# Side-chain swaps in a nanobody against a Streptomyces cold shock domain

The starting design was a nanobody (VHH) modelled against a cold shock domain-containing protein from Streptomyces, lying across the target's strands and neighbouring loops.

Target sequence: MPNTRTTSGTVLWRSPRGEFGLITPDGDGQPDLFVHRCDMATEPGAGQPAEGDAVVYELCDSARGPWARNVRKRD

Starting nanobody: QVQLQESGGGLVQPGGSLRLSCAASGSSLSDLILGWYRQPPGKQREWVATIFTSGEIDYADSVKGRFAISRDNAKNTVYLQMNDLKPEDTAVYYCNAMYGYRVSWGQGTQVTVSS

Residues are numbered sequentially along each chain, without an antibody scheme. The binder's Y37, W47, T50, F52 and M98 surrounded target W13. Binder R45 and W105 met target L12 and D32, while in CDR3, Y101 and R102 reached target R64. All structures and outcomes here are computed predictions, untested by experiment. Each mutant was compared with the baseline, the best design up to that point.

## 1. R to P at position 102

The model indicated that swapping R to P at position 102 strengthened the interface. This CDR3 arginine had rested on target R64 and hydrogen-bonded to the backbone of target A63 and R64; proline only grazed R64. Binder I33 and M98 replaced Y101 against target F34, and binder T50 gained a hydrogen bond to target W13. Proline's rigid backbone may have reseated the loop. The swap was kept.

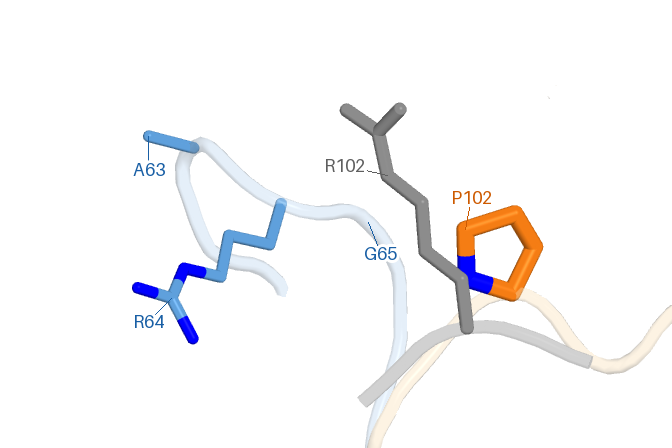
R to P at position 102 near target A63, R64 and G65, with the old side chain gray, the new one orange and target residues blue. Each close-up shows one of several predicted models, with close polar atoms joined by dashes; the discussion ignores those that don't recur across predictions.

## 2. F to Y at position 52

Swapping F to Y at position 52, in CDR2, improved predicted affinity. The ring stayed on target W13 but exchanged target S15 and P16 for F20. Binder W47 picked up target P16, and the T50 hydrogen bond disappeared. The added hydroxyl had no evident partner, so closer aromatic packing seemed the likelier benefit. Y52 joined the baseline.

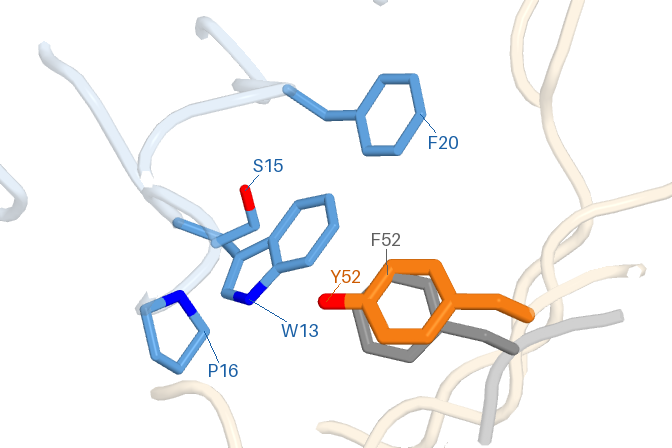
F to Y at position 52, with target W13, S15, P16 and F20.

## 3. P to R at position 102

With P returned to R at position 102, the binder was predicted to fall far below the baseline. Arginine merely brushed target R64, without its original hydrogen bonds. Binder R45 formed a salt bridge with target D32 and Y101 returned to target F34, but binder I33 and M98 left F34, and Y52 left target F20. That lost packing probably outweighed the gains, and P102 stayed.

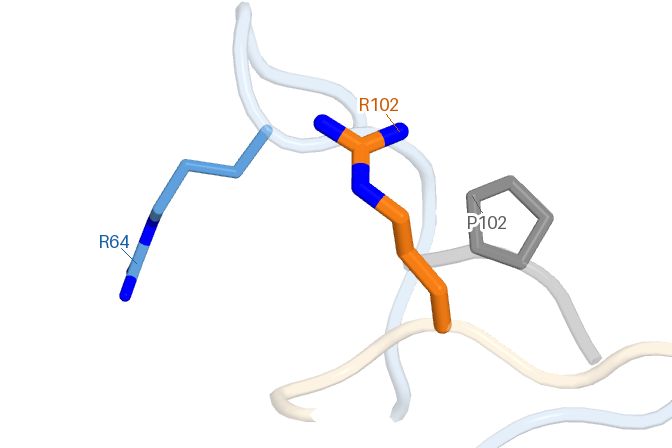
P to R at position 102, with target R64.

## 4. G to N at position 100 and V to I at position 103

In the model, G to N at position 100 with V to I at position 103 weakened the interface. Asparagine skimmed target F34, as glycine had, and also R64. Isoleucine retained valine's packing on target L22, D32 and F34 and added L33. These CDR3 contacts did not explain the decline, and neither swap was retained.

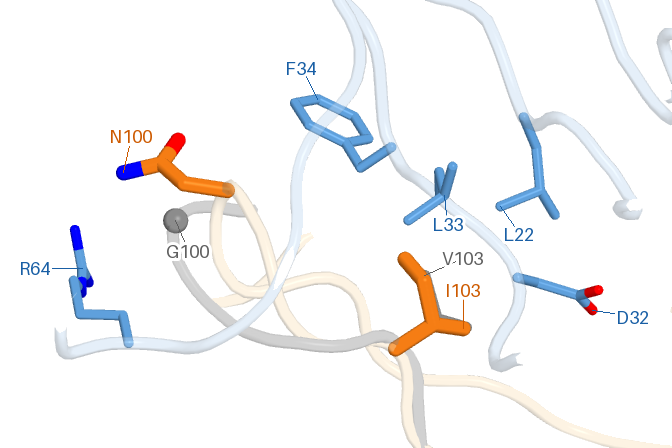
G to N at position 100 and V to I at position 103, with target L22, D32, L33, F34 and R64.

## 5. G to K at position 100 and P to R at position 102

Predicted affinity worsened after G to K at position 100 and P to R at position 102. The new residues only grazed target F34 and R64, respectively. The binder's R45 salt bridge and Y101 packing returned as in mutant 3, and binder I33 again left target F34. However, binder Y52 and M98 held their contacts, suggesting that lysine softened the cost of arginine. The baseline stood.

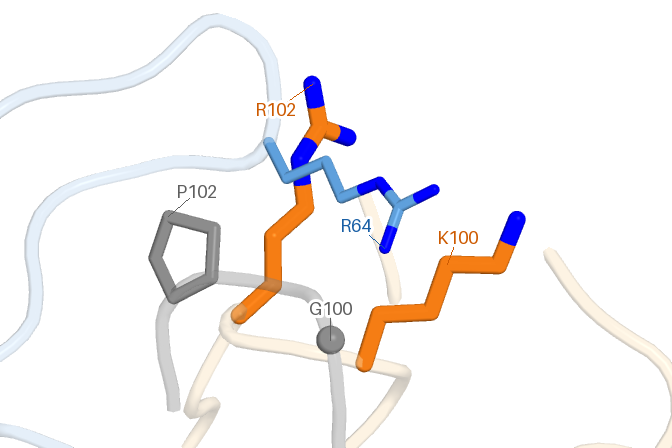
G to K at position 100 and P to R at position 102, with target R64.

## 6. D to I at position 58 and G to P at position 100

Carrying D to I at position 58 and G to P at position 100, the binder was predicted to bind far less well. The CDR2 aspartate had rested on target P16, and the glycine had skimmed target F34. The mutant could not be placed reliably, leaving no new contacts to interpret. Either the lost charge or the stiffened CDR3 could have contributed, and both swaps were dropped.

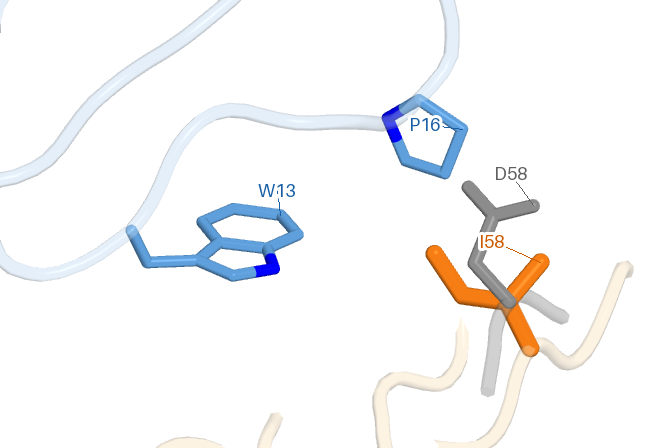
D to I at position 58, with target W13 and P16.

## 7. Y to S at position 99 and G to S at position 100

The model left the interface about as strong after Y to S at position 99 and G to S at position 100. Both positions lay at the fringe of target F34 before and after, so the tyrosine ring apparently contributed little. The baseline was unchanged.

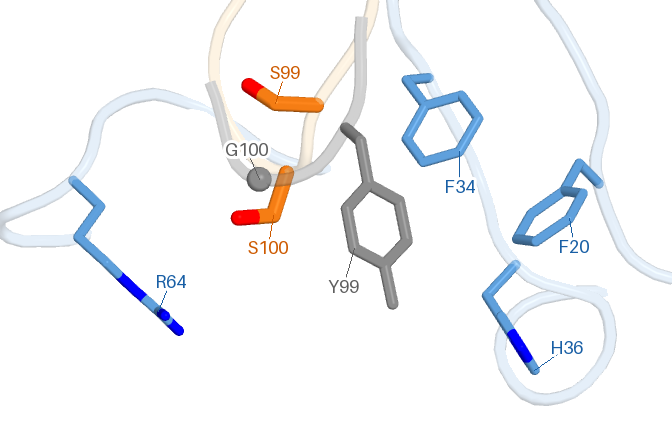
Y to S at position 99 and G to S at position 100, with target F20, F34, H36 and R64.

## 8. D to Y at position 58

Swapping D to Y at position 58 sharply reduced predicted affinity. The contact with target P16 gave way to an uncertain binding arrangement. Although aromatic rings often stack well on proline, this site seemed to prefer the small, acidic side chain. D58 remained.

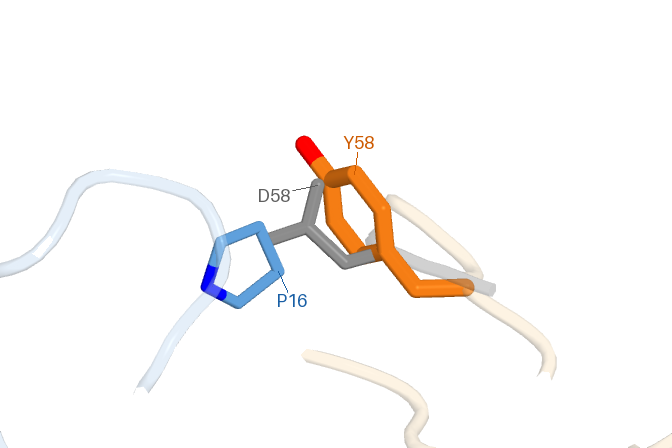
D to Y at position 58, with target P16.

## 9. E to V at position 56 and D to A at position 58

With E to V at position 56 and D to A at position 58, the modelled binder badly underperformed the baseline. Binder E56 had formed a salt bridge with target R17, next to the P16 touched by D58, and the mutant had no dependable placement. Removing both acids plausibly cost attraction to this loop, though their shares could not be separated. Neither swap was kept.

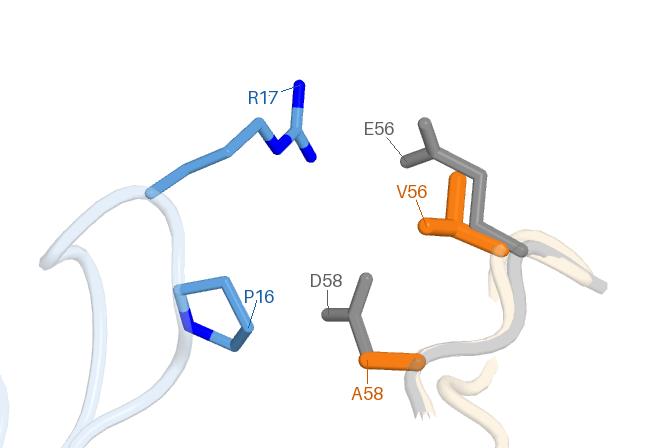
E to V at position 56 and D to A at position 58, laid onto the earlier design's pose, with target P16 and R17.

## 10. D to Y at position 58 and V to L at position 103

According to the model, D to Y at position 58 with V to L at position 103 greatly weakened the interface. No trustworthy arrangement replaced the aspartate's contact with target P16 or the valine's with target L22, D32 and F34. Y58 alone had done the same, so this discarded pair revealed little about leucine.

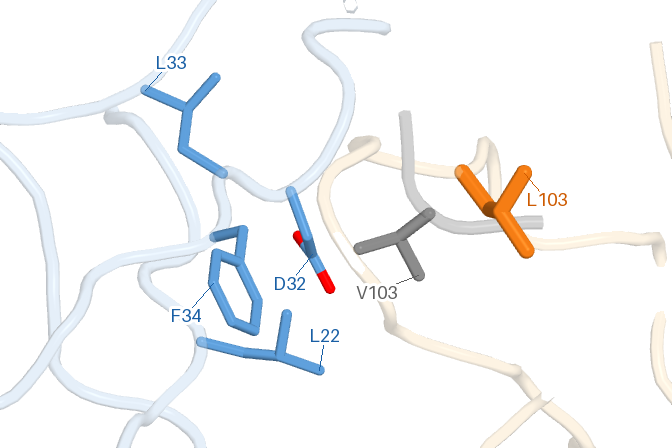
V to L at position 103, with target L22, D32, L33 and F34.

## 11. Y to F at position 99 and G to Y at position 100

Predicted affinity was roughly maintained after Y to F at position 99 and G to Y at position 100. Phenylalanine remained marginal to target F34, whereas the new tyrosine settled against target F34 and H36. Position 100 evidently had room for a ring, but the extra contact brought no net advantage, and the baseline stayed.

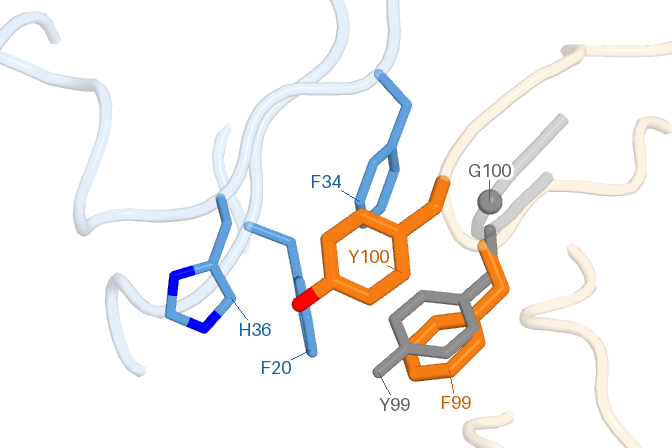
Y to F at position 99 and G to Y at position 100, with target F20, F34 and H36.

## 12. N to F at position 96

With N to F at position 96, the binder was expected to bind much more weakly than the baseline. Asparagine, at the base of CDR3, had only just reached target L22, and the mutant could not be positioned with confidence. A bulky ring may have crowded the interface or disturbed the loop. N96 was retained.

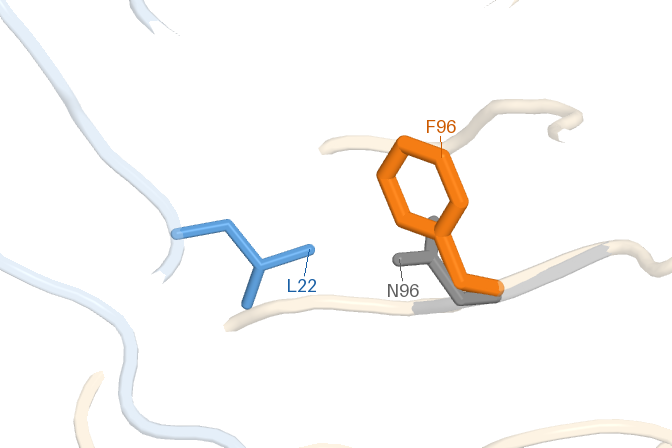
N to F at position 96, laid onto the earlier design's pose, with target L22.

## 13. L to Y at position 32 and Y to R at position 99

The model found that L to Y at position 32 with Y to R at position 99 strengthened the interface. Binder position 32, in CDR1, made no lasting target contact with either side chain, and arginine skirted target F34 as tyrosine had. The only gain was binder Y101 against target P31. The effect was perhaps indirect, through loop shape, and could not be assigned to either swap. Both entered the baseline.

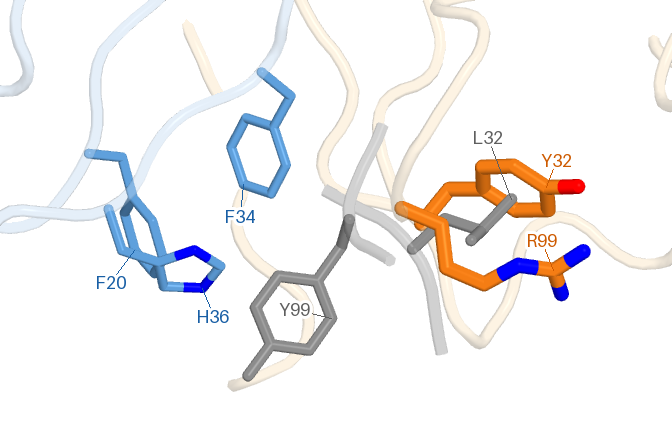
L to Y at position 32 and Y to R at position 99, with target F20, F34 and H36.

## 14. D to R at position 58

Predicted affinity fell steeply with D to R at position 58. Where aspartate had met target P16, arginine yielded no reliable complex. Charge reversal near target R17 could have been repulsive, but neutral replacements had also fared poorly, pointing more generally to the loss of aspartate. The swap was rejected.

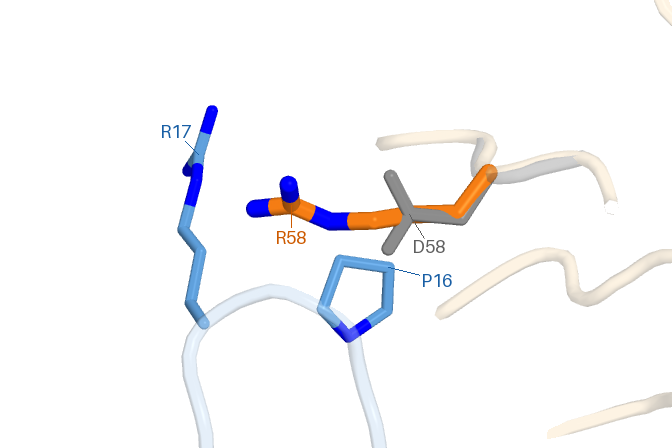
D to R at position 58, laid onto the earlier design's pose, with target P16 and R17.

## 15. T to N at position 50 and Y to H at position 101

Bearing T to N at position 50 and Y to H at position 101, the modelled binder underperformed the baseline. Asparagine kept threonine's packing on target W13 and added a hydrogen bond to it. Tyrosine had lain on target P31, L33 and P66; histidine lay on R64, P66 and W67, hydrogen-bonding to R64 and, backbone to backbone, to F34. Binder W47 lost target P16. The new bonds may not have repaid the lost nonpolar contact, and neither swap was kept.

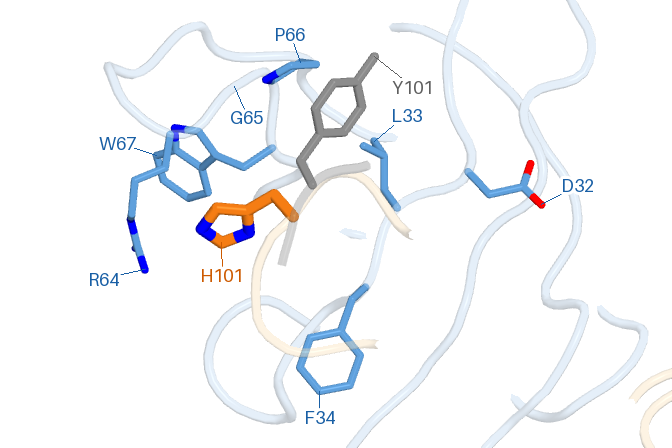
Y to H at position 101, with target D32, L33, F34, R64, G65, P66 and W67.

## 16. D to W at position 58 and N to Y at position 96

In the model, D to W at position 58 with N to Y at position 96 severely weakened the interface. Large rings replaced small polar residues beside target P16 and L22, and the binder's placement became uncertain. This agreed with the single aromatic swaps at both positions, and the baseline stood.

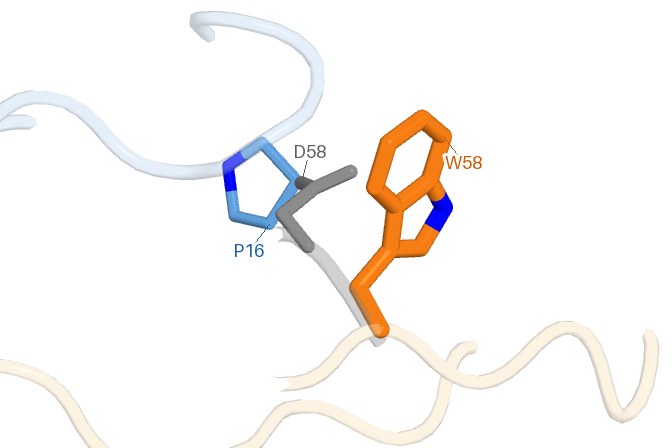
D to W at position 58, with target P16.

## 17. G to K at position 100 and P to R at position 102

Predicted affinity improved with G to K at position 100 and P to R at position 102. Where glycine had only grazed target F34, lysine lay against F34 and W67, its long aliphatic stem suiting these rings. Position 102 moved its slight contact from target P31 to R64. Binder Y101 left target P31 and L33 for G65 and R64, hydrogen-bonding to the latter, while binder W47 lost target E51. The same pair had lowered predicted affinity in mutant 5, so its benefit apparently depended on binder Y32, R99 or both. Both swaps were kept.

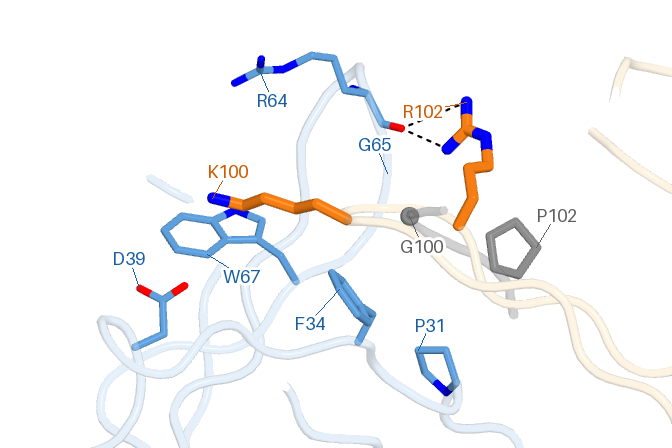
G to K at position 100 and P to R at position 102, with target P31, F34, D39, R64, G65 and W67.

## The final design and the target's preferences

Mutant 17 was the best design overall, with a confidently modelled interface and far better predicted binding than the start. It carried Y32, Y52, R99 and K100, with position 102 back at its original arginine.

Final nanobody: QVQLQESGGGLVQPGGSLRLSCAASGSSLSDYILGWYRQPPGKQREWVATIYTSGEIDYADSVKGRFAISRDNAKNTVYLQMNDLKPEDTAVYYCNAMRKYRVSWGQGTQVTVSS

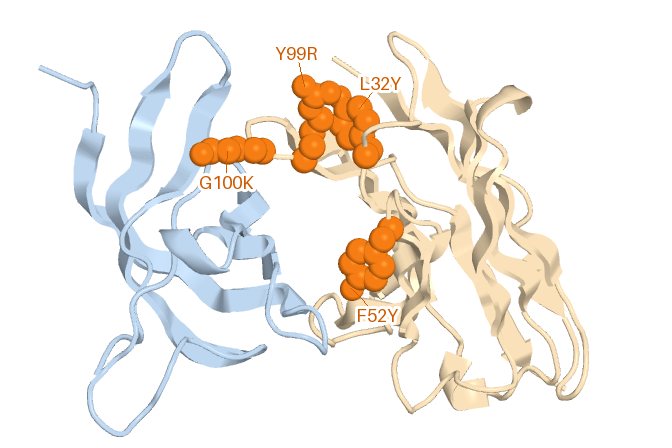
The whole final complex, with the target pale blue, the binder pale orange and side chains that differ from the start as orange spheres.

The predictions favored aromatic and aliphatic cover for the target's exposed strands. Binder Y37, W47, T50, Y52 and M98 enclosed target W13, with Y52 also reaching F20. Binder I33, M98, K100 and V103 covered target F34, and W105 lay on target L12 and L22 while hydrogen-bonding to D32. At the edges, the models favored binder E56 and D58 facing the target's P16–R17 loop, and Y101 against target R64 and W67.

The predictions argued against replacing binder D58 or placing a large ring at position 96. Positions 99 and 100 tolerated varied side chains, but K100 with R102 was favored only alongside Y32 and R99. Added contacts or hydrogen bonds did not by themselves ensure better predicted binding.